The target is a glyoxalase superfamily protein from Robertkochia, possibly a single domain of it: MVLNLKEIHPVLPVKDVKLALNFYTKQLGFELCFMDSENAPGYAGVRKEGAEIHLQWHHSSEWVDGIDRPQLRILCADPDILFRAWRHLVGNEEAGLRDTPWGTREFGVYDPDGNGLIFYRNI

The starting binder is a nanobody, numbered sequentially along its chain: QVQLQESGGGLVQAGGSLKLSCTASGLNFGYNAMGWFRQIARKKREFVASISARGGSTNYLDSVKGRFIISRDDAKNTLYLQMNSLKPEDTAVYYCAALPGPPPSPEEEGYRYWGQGTQVTVSS

Computed backbone of the complex, before any changes:
Amino acid sequence: MVLNLKEIHPVLPVKDVKLALNFYTKQLGFELCFMDSENAPGYAGVRKEGAEIHLQWHHSSEWVDGIDRPQLRILCADPDILFRAWRHLVGNEEAGLRDTPWGTREFGVYDPDGNGLIFYRNI
Amino acid sequence: QVQLQESGGGLVQAGGSLKLSCTASGLNFGYNAMGWFRQIARKKREFVASISARGGSTNYLDSVKGRFIISRDDAKNTLYLQMNSLKPEDTAVYYCAALPGPPPSPEEEGYRYWGQGTQVTVSS
């Protein structure tokens, strides 16, 4: 069967694409796919295995107190392995690795711009 | 070190035409929507025209529709604005701008990269 819908590439707002690229590549081990400028990127893509994320510059005035940022729920085979690698990035105990009442095993990481990445599997 | 450089401005009589160009360096045009904005003296900058990253969608300020044509040549990293039937109220500094990502916007806050501007003066 030929799939017509192939992938979803979420576009996350960031204040500084170069700093965001550093976080995703150096802290989370994503690989750079493309960028619109080598020295002053405003739009870039990163990928890790089957997950591709795009990073888009947004004007800094957008970051007001209490702003709601995107959260991505990323289905993965083994969130425990990822947690062991990234536990130092988990901001509080409630985002730490847990079995949830709604039937997942999951943990969350926030990027520097407040975008959430929740890595989970179903139980 | 992204640079956008406008050219083609100047003095023209009402009813005349000019073609503006904007060449980018340090930027891969193919990932950016593009726009033209203008600033009339002592006023806020206003949207003139935009074009999507692949050129499939264009938008225009109502007062320039049918007179101005935005286009792009991604192989040359160059944006154009053909301005026909020019009127004195079109007198302004025209700015080229690039928005990171494919969809264009009329809102200047979406544009990260800006040129220095080129003066267009339309005399009656």

All structures and binding outcomes here are computational predictions rather than measurements.

## Design 1

How does Tyr31Met/Gly101Met/Arg112Leu affect binding relative to the starting nanobody? Predicted binding suffers greatly, and no reliable pose emerges. In the starting binder, Tyr31 of CDR1 rests against target Phe34 and Asp36. In CDR3, Gly101 grazes target Tyr43 and Gln56, while Arg112 lies against target Trp57. Losing an aromatic ring, crowding the glycine site or removing a charge could each be responsible. The starting nanobody remains the working design.

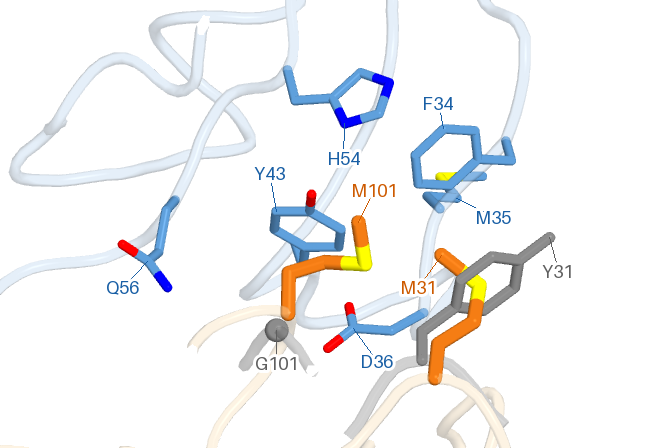
Tyr31Met and Gly101Met overlaid on the earlier pose near target Phe34, Asp36, Tyr43 and Gln56, with old side chains gray, new ones orange and target residues blue. Only one of the repeated predictions is pictured each time, with dashes for its possible hydrogen bonds; the discussion ignores those that don't recur across predictions.

## Design 2

Is the Pro102Leu version a better binder than the working design? No, it is predicted to be a poorer one. The binder's Pro102 sits against target Tyr43, whereas leucine finds no lasting contact. Proline rings pair well with aromatic faces and stiffen loops, so a side chain that is merely hydrophobic may not be enough here. Proline stays.

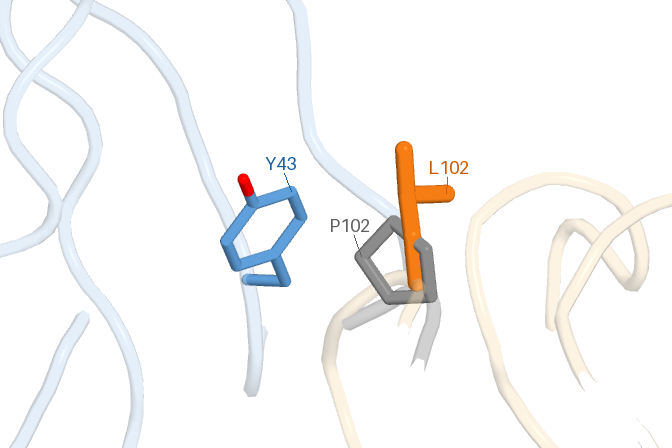
Pro102Leu beside target Tyr43.

## Design 3

What is the expected effect of Pro100Ser/Glu109Leu/Tyr113Arg? It is expected to diminish binding sharply, leaving the nanobody's placement uncertain. The binder's Pro100 nestles among target Gly42, Tyr43 and Trp57, and its backbone hydrogen-bonds to Gln56. Binder Glu109 only brushes target Trp57 and His59, and Tyr113 hydrogen-bonds to the target backbone at Ala40 and Gly42. Small, polar serine seems a poor replacement for proline in that aromatic nook, though its effect is not isolated. None of the three is kept.

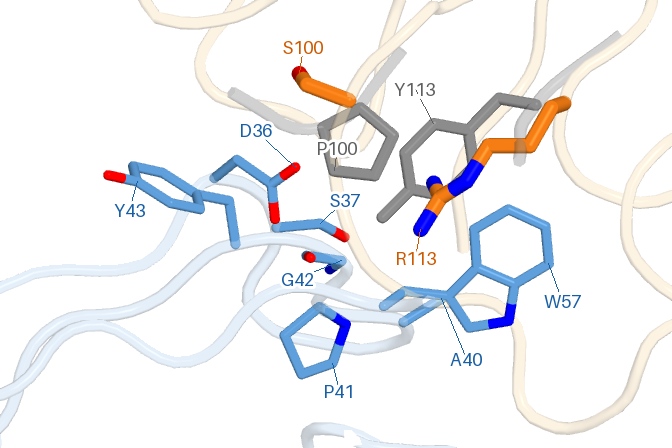
Pro100Ser and Tyr113Arg overlaid on the earlier pose, with target Asp36, Ala40, Gly42, Tyr43 and Trp57.

## Design 4

Suppose Leu99Glu/Pro100Phe/Arg112Thr were introduced. What would happen to binding? It would probably weaken greatly, and the model settles on no clear complex. The binder's Leu99, which skims target Gln56, takes on a charge. Phenylalanine may be too bulky for the niche of binder Pro100, and threonine may be too short to reach target Trp57 as Arg112 does. The working design is unchanged.

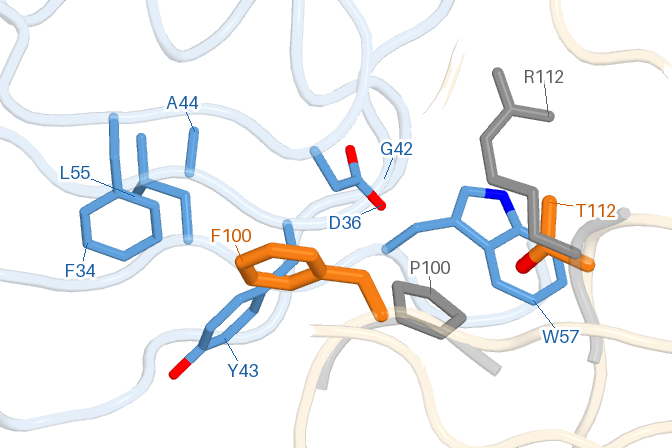
Pro100Phe and Arg112Thr overlaid on the earlier pose near target Gly42, Tyr43 and Trp57.

## Design 5

What does Tyr31Ser/Arg112Lys do to binding? Computed binding suffers badly, with no dependable pose. Serine keeps a hydroxyl at binder position 31 but lacks the ring that meets target Phe34 and Asp36. Lysine is a milder change, preserving a long, positive side chain where the binder meets target Trp57. The pair is set aside.

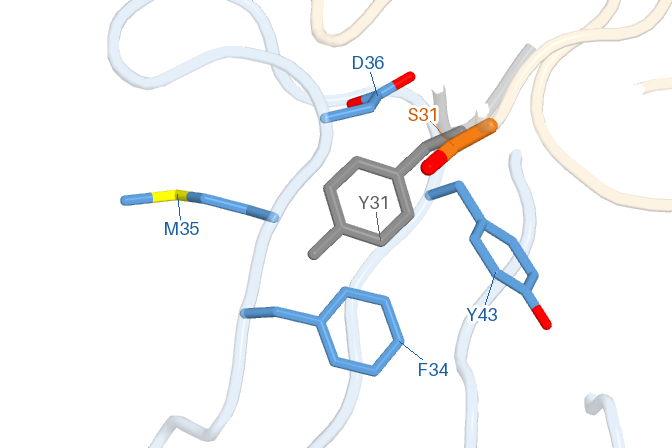
Tyr31Ser near target Phe34, Met35, Asp36 and Tyr43.

## Design 6

Does Arg112Lys alone make a better binder? Yes, it is predicted to be better. Where arginine touches target Trp57, lysine touches both Trp57 and Gly42, perhaps because its slimmer tip fits more easily between them. This also points to Tyr31Ser as the likely problem in Design 5. Lys112 enters the working design.

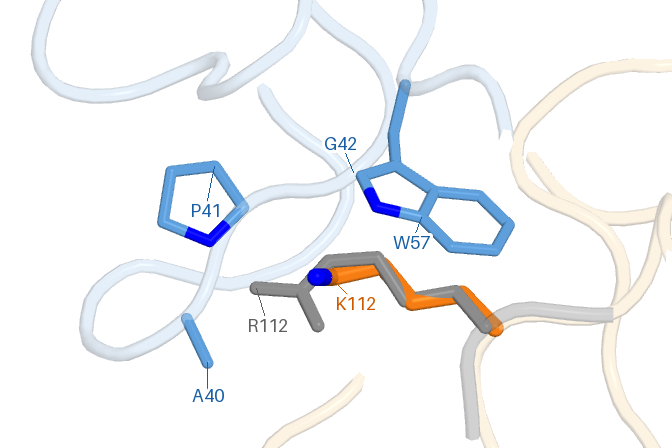
Arg112Lys among target Ala40, Pro41, Gly42 and Trp57.

## Design 7

What effect should Asn32His/Leu99Gln/Glu109Tyr have? It is expected to reduce binding greatly, and no convincing arrangement is found. In the working design, Asn32 hydrogen-bonds to target Asp36, Leu99 lightly touches target Gln56, and Glu109 now leans on target His59. The two new rings may crowd their sites, or glutamine may unsettle the base of CDR3. None is carried forward.

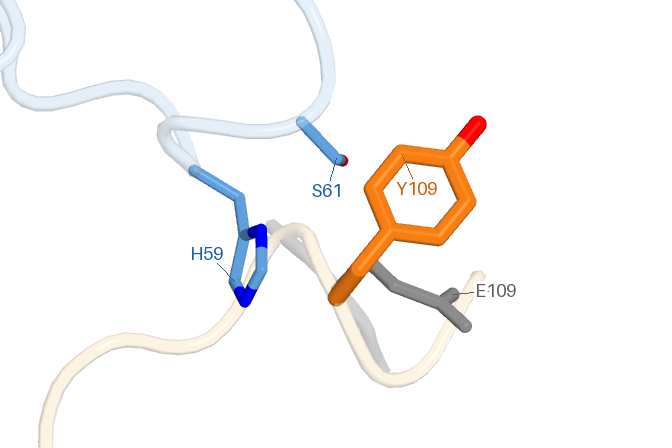
Glu109Tyr near target His59 and Ser61.

## Design 8

If Asn32Ala/Pro106Thr/Lys112Arg were introduced, how would binding respond? It would probably fall steeply, and the binder is no longer placed with confidence. Alanine cannot make the hydrogen bond from binder Asn32 to target Asp36, and arginine reverses the favorable change beside target Gly42 and Trp57. Binder Pro106 has no regular target contact but may help shape CDR3. The working design stands.

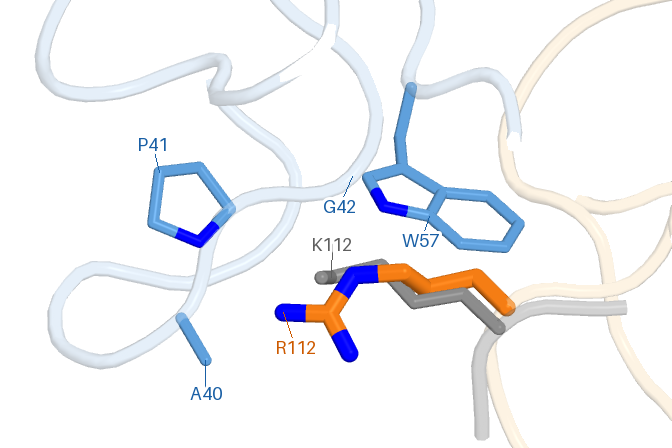
Lys112Arg beside target Ala40, Pro41, Gly42 and Trp57.

## Design 9

How is binding affected by Tyr111Gln/Lys112Val? It suffers severely in the prediction, which yields no trustworthy pose. The binder's Tyr111 only grazes target Trp57, while Lys112 lies against Gly42 and Trp57. Short, branched valine probably cannot span that site, though losing the neighboring tyrosine could matter too. Both substitutions are dropped.

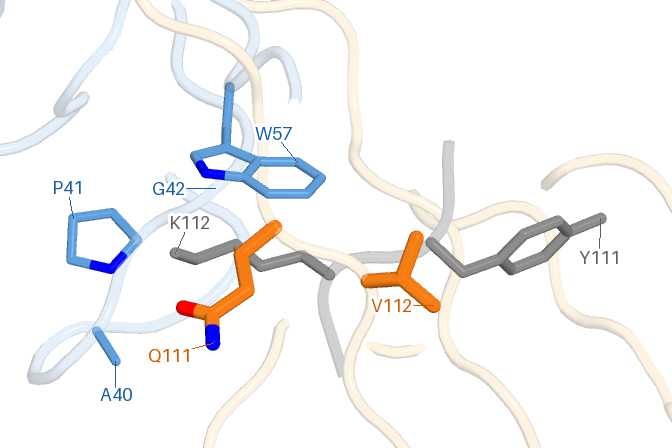
Tyr111Gln and Lys112Val overlaid on the earlier pose near target Gly42 and Trp57.

## Design 10

Is Asn32Val/Pro103Asp an improvement on the working design? Yes, it is modelled as the better binder. Valine at binder position 32 replaces the hydrogen bond to target Asp36 with a close nonpolar contact, so that bond appears dispensable. Binder position 103 makes no persistent target contact as either proline or aspartate, and Glu109 loses its contact with target His59. A snugger fit for valine is plausible, but an indirect effect of aspartate on CDR3 cannot be excluded. Both join the working design.

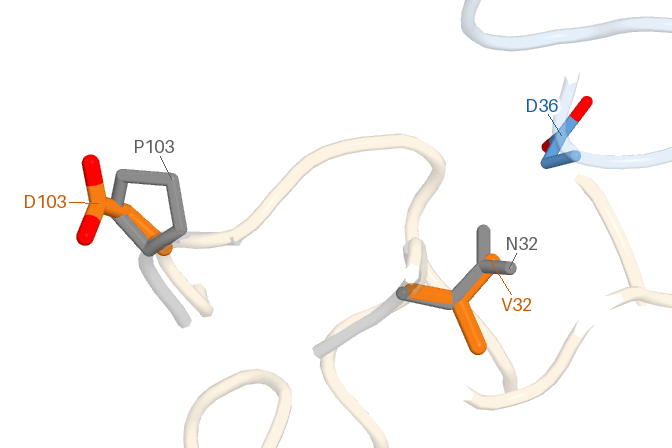
Asn32Val and Pro103Asp, shown with target Asp36.

## Design 11

What should be expected of Tyr31Leu/Tyr111Asp/Tyr113His? Binding is expected to diminish greatly, with no well-defined complex. The binder gives up three tyrosines: Tyr31 against target Phe34 and Asp36, Tyr111 at the edge of target Trp57, and Tyr113, which now hydrogen-bonds to target Asp36 as well as the Ala40 and Gly42 backbone. Leucine lacks the flat ring, aspartate adds a charge, and histidine has less reach. The working design keeps all three tyrosines.

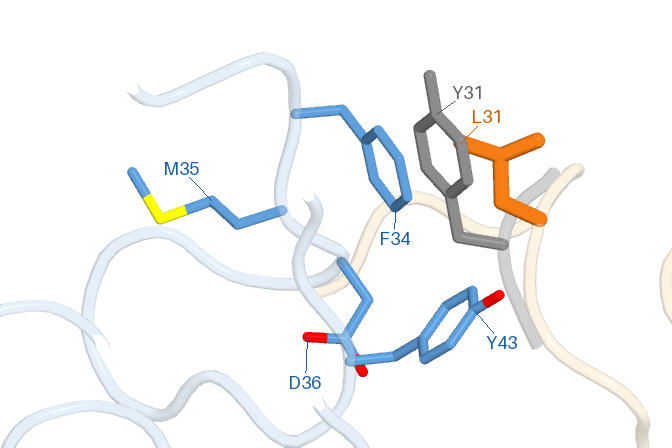
Tyr31Leu overlaid on the earlier pose near target Phe34, Met35, Asp36 and Tyr43.

## Design 12

Suppose the binder carried Leu27Phe/Leu99Arg/Gly101Tyr. What would follow? Binding would probably be much weaker, and the pose becomes unreliable. Binder Leu27 rests against target Asp36, Leu99 skims target Gln56, and Gly101 passes close to target Tyr43 and Gln56. All three replacements are larger, so crowding is a reasonable guess, particularly where glycine has no side chain. They are not retained.

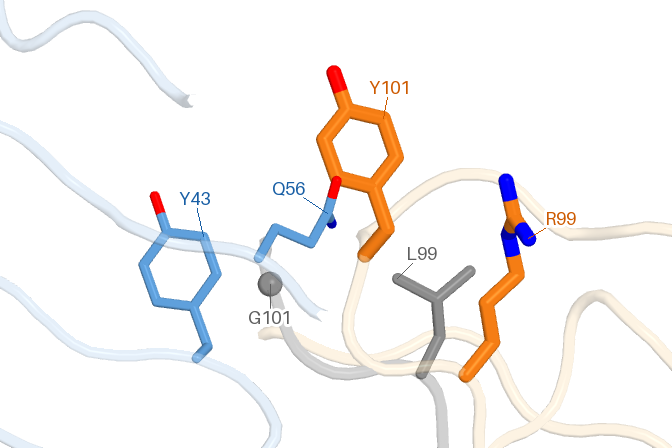
Leu99Arg and Gly101Tyr near target Tyr43 and Gln56.

## Design 13

How does Glu107Thr influence binding? Predicted binding is essentially unaltered. Neither side chain at this CDR3 position keeps a contact with the target, which may explain why losing the charge matters so little. The working design retains Glu107.

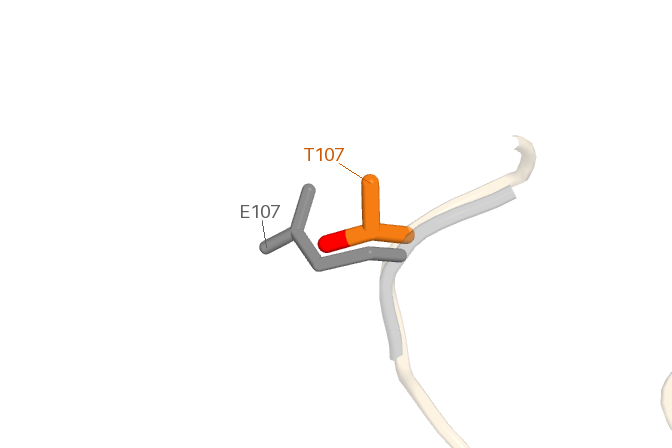
Glu107Thr, with no target residue close enough to be drawn.

## Design 14

Does Gly110Ala/Tyr111Arg give a better binder? No, it gives a much poorer one by prediction, without a credible pose. Binder Gly110 and Tyr111 make only glancing contact with target Trp57, so direct contacts do not explain the size of the loss. Tyr111 may support the shape of CDR3, since every design replacing it fares badly, though it is never changed alone. Neither substitution is kept.

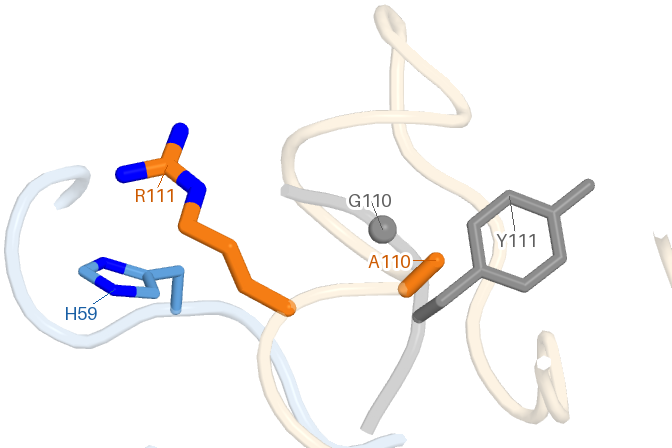
Gly110Ala and Tyr111Arg overlaid on the earlier pose near target His59.

## Design 15

What is the likely effect of Gly26Arg/Gly110Lys/Tyr113Arg? It is expected to enhance binding. Binder position 26 keeps its backbone hydrogen bond to target Ser37, and position 110 still just brushes target Trp57. Arg113 turns tyrosine's hydrogen bond with target Asp36 into a salt bridge, keeping the bond to the Ala40 backbone but losing the one to Gly42.

That charge pairing is an attractive explanation, although the other two substitutions add positive charge and may contribute. Tyr113Arg also appears in Design 3, so the loss there probably reflects its companion substitutions or the earlier background. All three enter the working design.

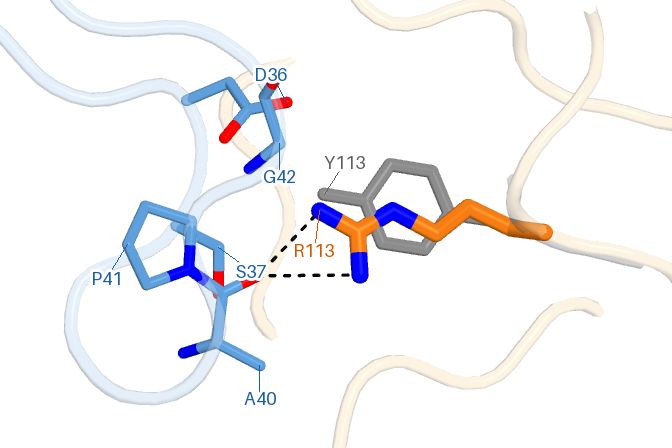
Tyr113Arg with target Asp36, Ser37, Ala40, Pro41 and Gly42.

## Design 16

What would happen with Leu27Asn/Gly101Ser/Lys110Ser? Binding would probably weaken greatly, and no firm pose is obtained. Asparagine removes the nonpolar side chain that binder Leu27 sets against target Asp36. Even serine may be too much at binder Gly101, near target Tyr43 and Gln56, while Lys110 has only a slight contact with target Trp57 to lose. The working design stays as it is.

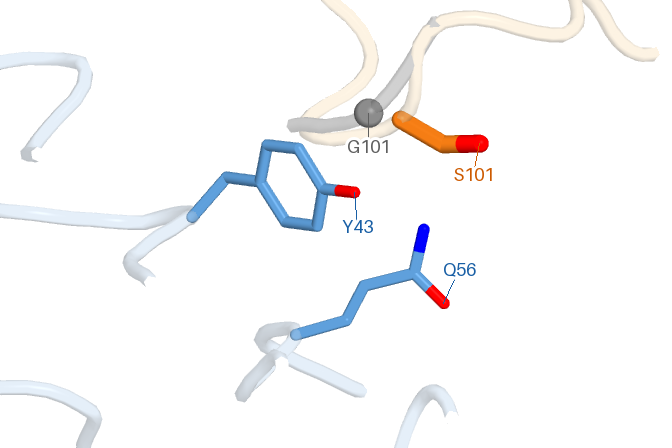
Gly101Ser overlaid on the earlier pose beside target Tyr43 and Gln56.

## Design 17

How does Arg26Lys/Leu27Ala/Leu99Thr change binding? Modelled binding suffers greatly, and the contacts rearrange. Binder Lys26 touches target Glu38 and pairs with its backbone, replacing the bond to Ser37. Ala27 only grazes target Asp36 and Ser37, and Thr99 brushes Asp36 instead of Gln56. Binder Asn28 and Tyr31 lose their side-on packing with target Asp36, and Arg113 loses its bond to the Ala40 backbone.

Binder Gln3, Pro100 and Glu109 gain contacts with target Ala40, Gln56 and His59, respectively, but these apparently cannot offset the looser hold around Asp36. The substitutions are discarded.

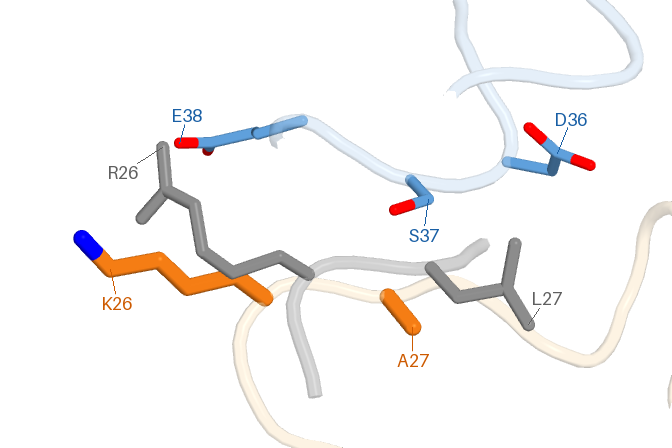
Arg26Lys and Leu27Ala near target Asp36, Ser37 and Glu38, with the old binder overlaid on the new pose.

## Design 18

Is the Asn28Glu version better than the working design? No, the two are predicted to be about on par. Either residue at binder position 28 lies against target Asp36 and forms a backbone-to-backbone hydrogen bond with it, an interaction that needs no particular side chain. Asn28 is retained.

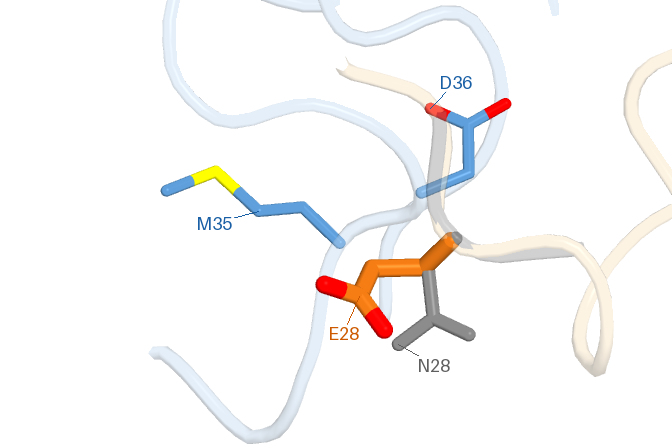
Asn28Glu beside target Met35 and Asp36.

## What this target wants from a binder

The best overall is Design 15, carrying Gly26Arg/Asn32Val/Pro103Asp/Gly110Lys/Arg112Lys/Tyr113Arg. It is predicted to bind far better than the starting nanobody, with moderate confidence in the interface.

Its sequence is: QVQLQESGGGLVQAGGSLKLSCTASRLNFGYVAMGWFRQIARKKREFVASISARGGSTNYLDSVKGRFIISRDDAKNTLYLQMNSLKPEDTAVYYCAALPGPDPSPEEEKYKRWGQGTQVTVSS

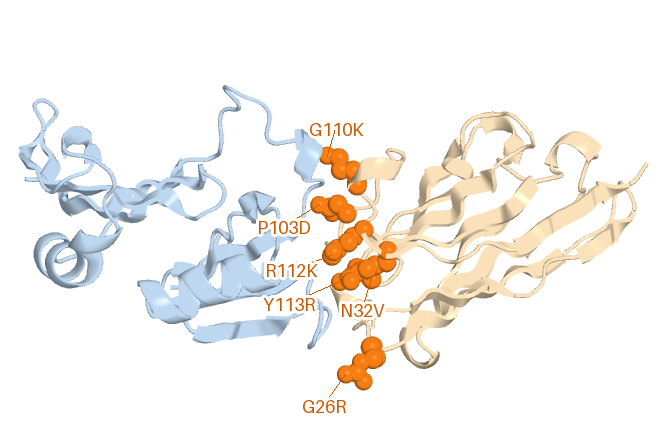
The whole final complex, with the target pale blue, the binder pale orange and side chains that differ from the start as orange spheres.

The predictions favor a binder that surrounds target Asp36. Binder Leu27, Tyr31 and Val32 supply nonpolar and aromatic surfaces there, with Tyr31 also meeting target Phe34. The long, positive Arg113 supplies a salt bridge and a hydrogen bond to the target's Ala40 backbone. Binder positions 26 and 28 hydrogen-bond through their backbones to target Ser37 and Asp36.

At the target's aromatic patch, the predictions favor compact prolines and a slim, long side chain: binder Pro100 against Gly42 and Trp57 with its backbone bonded to Gln56, Pro102 against Tyr43, and lysine rather than arginine at 112 against Gly42 and Trp57.

They argue directly against leucine at binder position 102 and, by close comparison, serine at 31. Replacing binder Leu27, Leu99, Pro100, Gly101 or Tyr111, or shortening Lys112, also looks risky, though that evidence comes only from combined substitutions. Binder positions 28 and 107 each tolerate the one change tried, without a predicted gain.